# Designing a nanobody against a cupredoxin domain

The target is a cupredoxin domain-containing protein from Pseudolabrys taiwanensis, possibly a single domain of it. The site considered here combines strands and loops, with both polar and nonpolar side chains.

Target sequence: MPLRFYRRVESGVRVMRLRQAILPTIALLGTMLFPAVAPAQQALGIVVQSRQFAPTQLRATADAPFTLKVTNLDANPIEFASAGLRVDRIVSPNTSVTIDVAALPRGRYTFVDVMHGSPQGVLILD

Starting nanobody (VHH): QVQLVESGGALVQPGGSLRLSCAASGFTYRIPAMRWYRQAPGKEREWVAGMAGRTGITSYEDSVKGRFTISRDDARNTVYLQMNSLKPEDTAVYYCNVYALTNYWGQGTQVTVSS

In silico complex, binder last:
Amino acid sequence: MPLRFYRRVESGVRVMRLRQAILPTIALLGTMLFPAVAPAQQALGIVVQSRQFAPTQLRATADAPFTLKVTNLDANPIEFASAGLRVDRIVSPNTSVTIDVAALPRGRYTFVDVMHGSPQGVLILD
Amino acid sequence: QVQLVESGGALVQPGGSLRLSCAASGFTYRIPAMRWYRQAPGKEREWVAGMAGRTGITSYEDSVKGRFTISRDDARNTVYLQMNSLKPEDTAVYYCNVYALTNYWGQGTQVTVSS
Repeated sequence: MPLRFYRRVESGVRVMRLRQAILPTIALLGTMLFPAVAPAQQALGIVVQSRQFAPTQLRATADAPFTLKVTNLDANPIEFASAGLRVDRIVSPNTSVTIDVAALPRGRYTFVDVMHGSPQGVLILD
Repeated sequence: QVQLVESGGALVQPGGSLRLSCAASGFTYRIPAMRWYRQAPGKEREWVAGMAGRTGITSYEDSVKGRFTISRDDARNTVYLQMNSLKPEDTAVYYCNVYALTNYWGQGTQVTVSS
């Protein structure tokens, strides 16, 4: 189609006028009444039972920090580890640990119970 | 080139003892986690014992608890499995496994418990 559609009318147009008298009031109130609230940090959970992870695959937003709660329902201690997530924690029987994970690029990050070895799990950051 | 070599497997009578060794080479710093597995003929490989890397905390499969002991000598980069009160059911190929960014496996050593 012709480039004239881009002109969509000298726009400033409609747009311009209506907005100024009304928008400034609302915008001012909006910005004044909404201090920058840090977004809630994403929280994920993993359970270990019968030497298996549940779930075996998790997703979280890349480039943002999150917390990871690892709960061990087994009678033996585990060692939850991931080189990519930079985590290595002992989780005693019938307890939980909460791990703060720094922002990481999009990608796939494996984790394991290195005392028992299998199965592995994956955290997908996208 | 990481390499794991198991040794110490032998034929032994029921009630006997063996000590398996797993010599690790090609690691340039601490060995983080150590595990022993075994595979009996016609069965899936099963986990036997594990040792946490940093803390040295140990864990055992129920059928070997109290009879088997995992240990390590960091100066020699060697992990051991002391096996006491051996039973015919312990007959298997025993594998050591080390996790360091990825899993490394040895080729295994045969343990046979028979009269």

Numbering runs sequentially along each chain and follows no antibody scheme. On the target, strands contribute Glu79, Ile90, Val112 and Asp113 to the site, while loops contribute Arg51, Ala75 to Pro77, and Val114 to Gly117.

Every structure and effect described here is a computed prediction, and none is measured. Each mutant is made from the best design so far, called the template, and compared with it. The first template, the starting nanobody, has no reliably predicted position on the target.

## The CDR2 loop and its flanks

Phenylalanine in place of the binder's Ser59 comes out behind in the prediction. Neither version docks convincingly, so contacts cannot explain the difference.

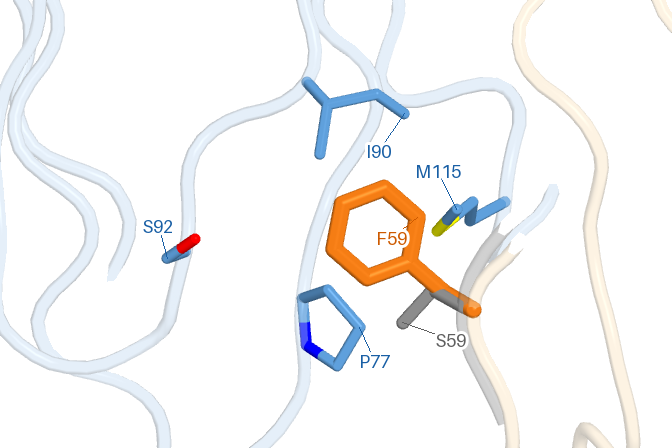
Phenylalanine (orange) in place of Ser59 (gray) near target Pro77, Ile90, Ser92 and Met115 (blue), with the template overlaid on the mutant's pose. These views use one predicted model apiece and draw its polar contacts as dashes; a bond that most other predictions lack is treated as absent in the text.

Histidine in place of Ser59 also ranks lower. This smaller, more polar ring still leaves the nanobody's placement uncertain.

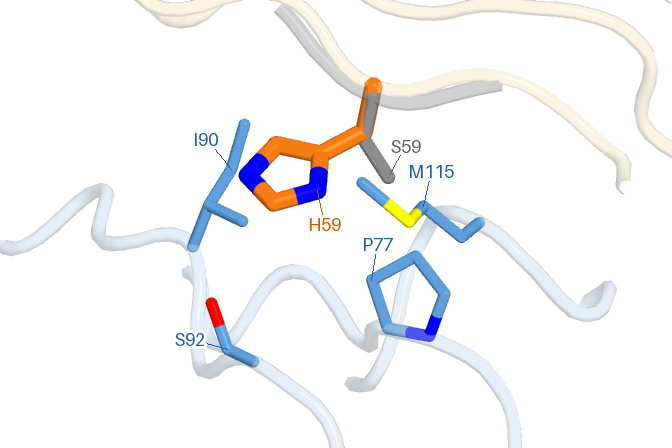
Histidine in place of Ser59 near target Pro77, Ile90, Ser92 and Met115, in the mutant's pose.

Serine in place of Thr55 is predicted to be harmless but brings no gain, so threonine stays. The mutation keeps the hydroxyl and removes a methyl group, and the complex remains ill defined.

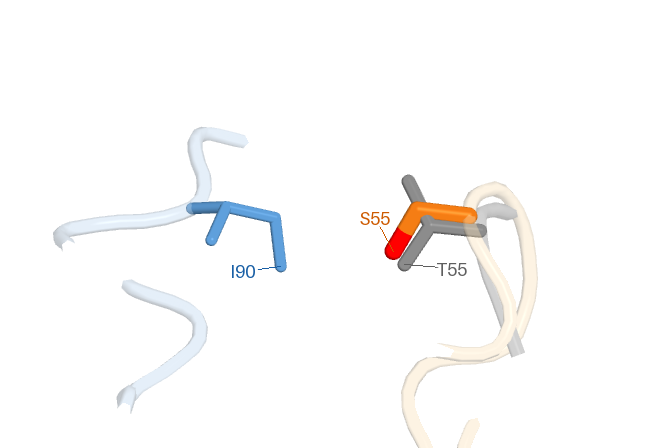
Serine in place of Thr55, with target Ile90.

Tyrosine in place of Ser59 is expected to hurt. It offers a hydroxyl as serine does, though at the end of a bulky ring, and again there are no dependable contacts to interpret.

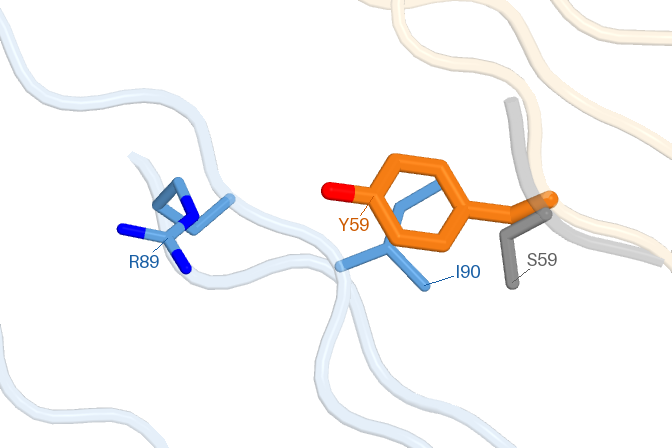
Tyrosine in place of Ser59 near target Arg89 and Ile90, in the mutant's pose.

With leucine in place of Arg54, the design ranks lower. A positive side chain becomes nonpolar, but without a settled pose the cause is unclear. The starting nanobody remains the template.

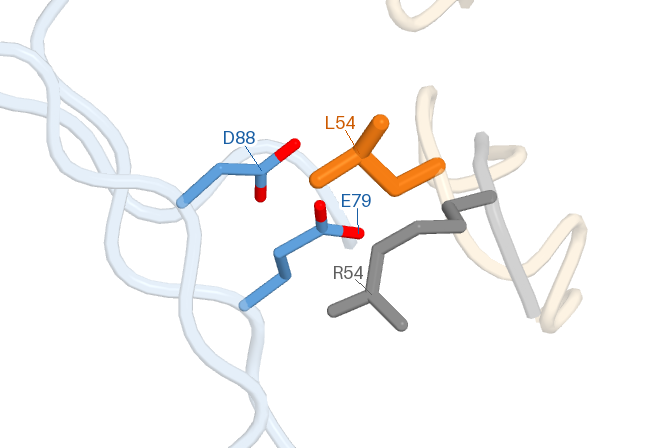
Leucine in place of Arg54, with target Glu79 and Asp88.

## Binder positions 50 to 54

Alanine in place of Gly50 comes out ahead in the prediction. The nanobody now takes a defined position, with the new methyl group against target Met115. Alanine may help by covering part of this nonpolar side chain, or by steadying a backbone that glycine leaves flexible. Ala50 enters the template.

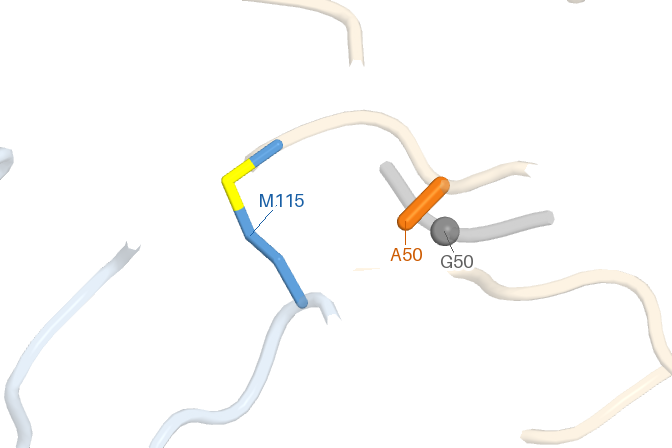
Alanine in place of Gly50, with target Met115.

Leucine in place of Ala50 is predicted to be very harmful. Where alanine rests against target Met115, leucine yields no trustworthy complex. The space probably accommodates a methyl group and little more.

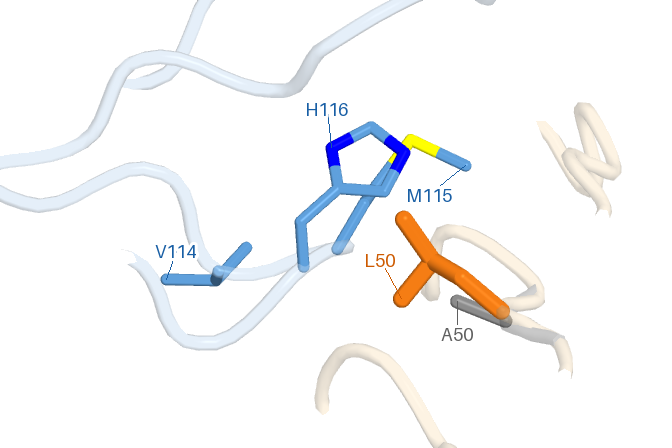
Leucine in place of Ala50, overlaid on the template's pose, with target Val114, Met115 and His116.

Leucine in place of Ala52 is expected to enhance affinity greatly. Alanine here contacts only target Met115, whereas leucine also reaches Val114 and Glu79, plausibly burying more nonpolar surface. The same exchange thus has opposite effects two positions apart.

The surrounding interface adjusts too. Binder Arg35 gains a hydrogen bond to the backbone of target Met115, and binder Ile57 and Ser59 settle against that methionine. Binder Trp47 loses its own bond to that backbone, Arg35 stops packing against target Val114, and binder Tyr99 leaves target Val112. The gain may reflect this whole rearrangement. Leu52 joins Ala50 in the template.

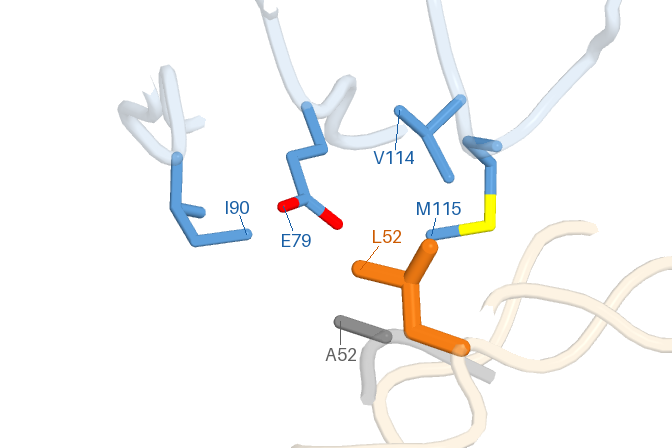
Leucine in place of Ala52, with target Glu79, Ile90, Val114 and Met115.

Lysine in place of Arg54 ranks lower, although the charge is preserved. Neither residue holds a lasting contact with the target. Elsewhere, hydrogen bonds appear from binder Trp47 to the backbone of target Met115 and from binder Lys65 to target Asn76, while binder Ser59 no longer packs against target His116. These shifts do not clearly explain the result, and arginine stays.

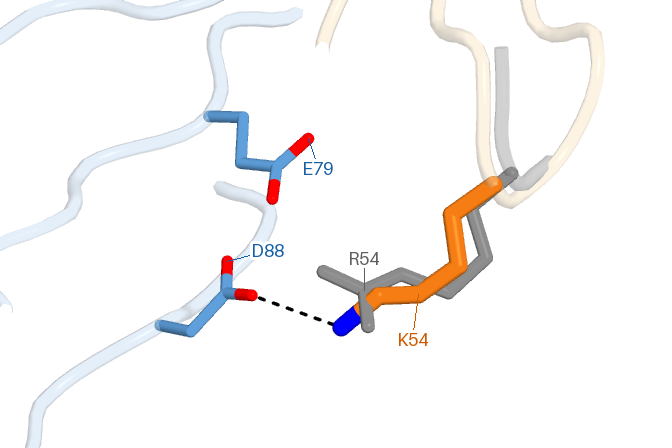
Lysine in place of Arg54, with target Glu79 and Asp88.

## The CDR2 surface facing the target's loops

Methionine in place of Ser59 falls far behind in the prediction. In the template, this serine hydrogen-bonds to target Asn76 and His116 and nestles against both, as well as Met115. Methionine is longer and lacks the hydroxyl, and the mutant cannot be placed with confidence.

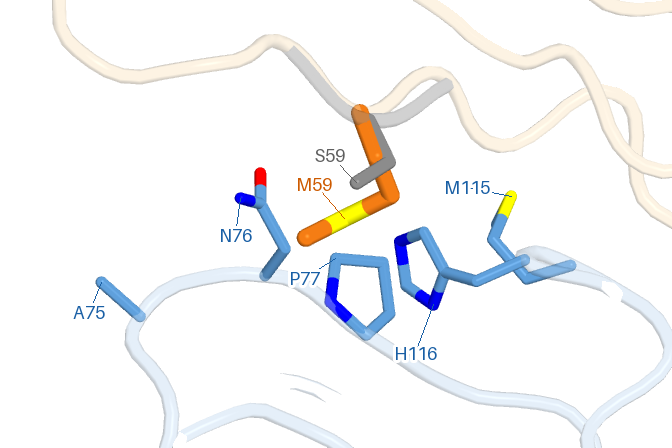
Methionine in place of Ser59, overlaid on the template's pose, with target Ala75, Asn76, Pro77, Met115 and His116.

Arginine in place of Ser59 is expected to reduce affinity sharply. Serine's close contacts give way to an undefined complex. Arginine is a capable hydrogen-bond donor, so its length or charge is the likelier problem.

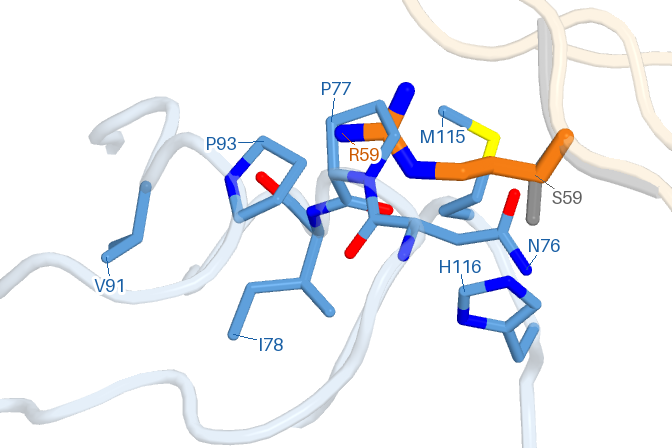
Arginine in place of Ser59, overlaid on the template's pose, with target residues including Asn76, Pro77, Met115 and His116.

Isoleucine in place of Ala50 ranks far lower. The arrangement in which alanine meets target Met115 is no longer reliably predicted. Taken together, the variants suggest a narrow size window: glycine supplies too little, and leucine and isoleucine too much.

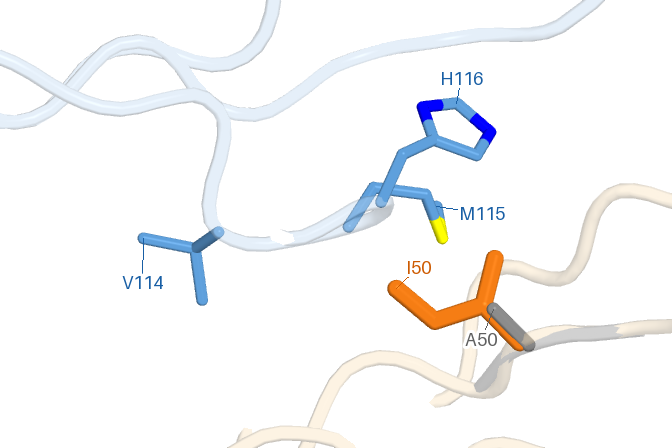
Isoleucine in place of Ala50, overlaid on the template's pose, with target Val114, Met115 and His116.

Glutamine in place of Ser59 is expected to hurt badly. The nanobody docks differently: glutamine lies against target Ile90 and hydrogen-bonds to its backbone, giving up serine's contacts with Asn76, Met115 and His116. Every replacement tried here, whether aromatic, nonpolar, charged or polar, is larger than serine, which suggests that size is the limit.

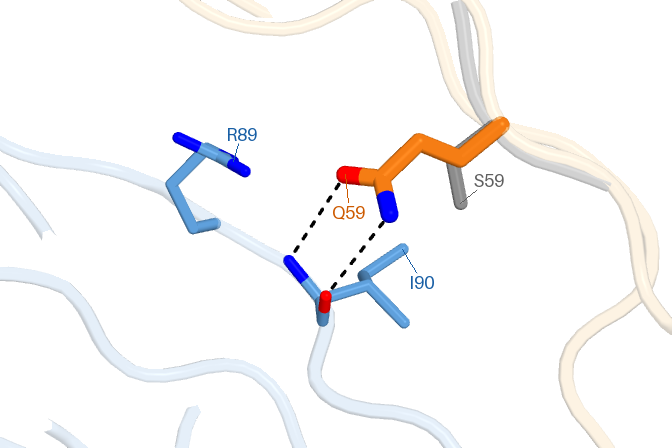
Glutamine in place of Ser59 near target Arg89 and Ile90, in the mutant's pose.

Proline in place of Met51 is predicted to be strongly harmful. The binder's methionine only grazes target Met115, yet the mutant has no clear docking position. Proline restricts the backbone and lacks an amide hydrogen, so it may distort the segment that presents Ala50 and Leu52. The template is unchanged.

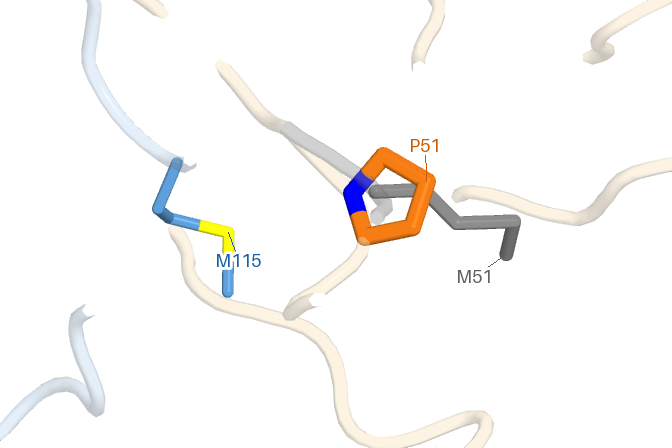
Proline in place of Met51, overlaid on the template's pose, with target Met115.

## CDR1 and CDR3 around target Val114

Lysine in place of Pro32, in CDR1, is predicted to be helpful. Both residues merely brush target Val114, but binder Tyr99 now lies against that valine. No salt bridge appears, so the benefit may be indirect, perhaps through a change in loop shape. Lys32 is carried forward.

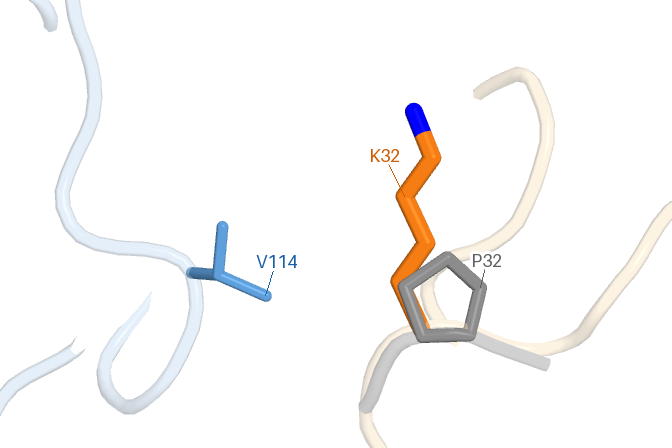
Lysine in place of Pro32, with target Val114.

Alanine in place of Tyr99, in CDR3, comes out about level in the prediction. Tyrosine's contact with target Val114 disappears, and alanine makes no consistent contact of its own. That packing therefore seems to add little, and is unlikely by itself to explain the benefit of Lys32. The template keeps tyrosine.

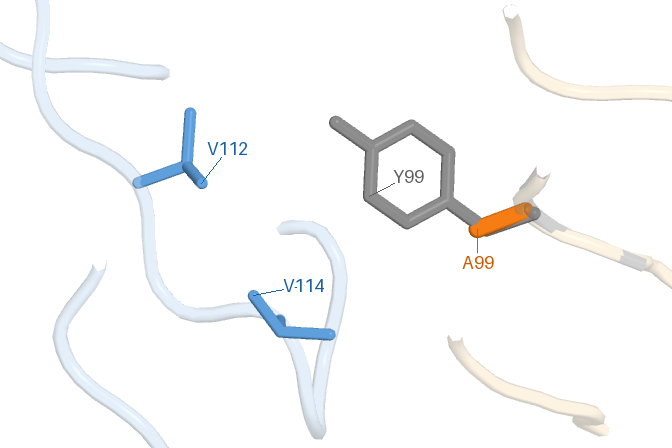
Alanine in place of Tyr99, with target Val112 and Val114.

## The whole interface

The best design combines Lys32, Ala50 and Leu52. It ranks far higher than the starting nanobody, and its interface is predicted with confidence.

Final sequence: QVQLVESGGALVQPGGSLRLSCAASGFTYRIKAMRWYRQAPGKEREWVAAMLGRTGITSYEDSVKGRFTISRDDARNTVYLQMNSLKPEDTAVYYCNVYALTNYWGQGTQVTVSS

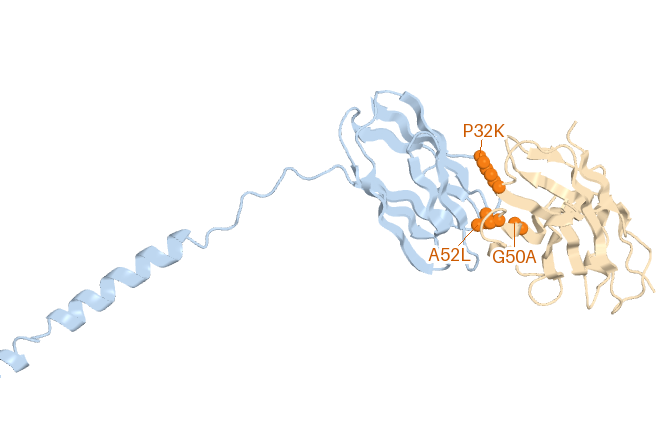
The final complex, with the target pale blue, the binder pale orange and the side chains that differ from the start as orange spheres.

The predictions favor a binder that surrounds the target loop from Val114 to His116. Binder Ala50, Leu52 and Ile57 gather around target Met115, with Ile57 also reaching Pro77 and Ile90, while binder Ala33 and Leu52 meet target Val114. Binder Trp47 lies against target Arg51 and His116. Hydrogen bonds link binder Arg35 and Tyr37 to this loop's backbone, and the backbone of binder Tyr60 to target Asn76. For positions 33, 35, 37, 47, 57 and 60, the evidence is the modelled structure alone.

Among the positions tested, the predictions favor a methyl-sized side chain at 50, a larger hydrophobic one such as leucine at 52, and a small hydrogen-bonding serine at 59, beside target Asn76 and His116. They also prefer lysine to proline at 32 and arginine to leucine or lysine at 54, despite little direct contact, while position 99 tolerates losing its ring. The changes to avoid are added bulk at 50 or 59 and proline at 51.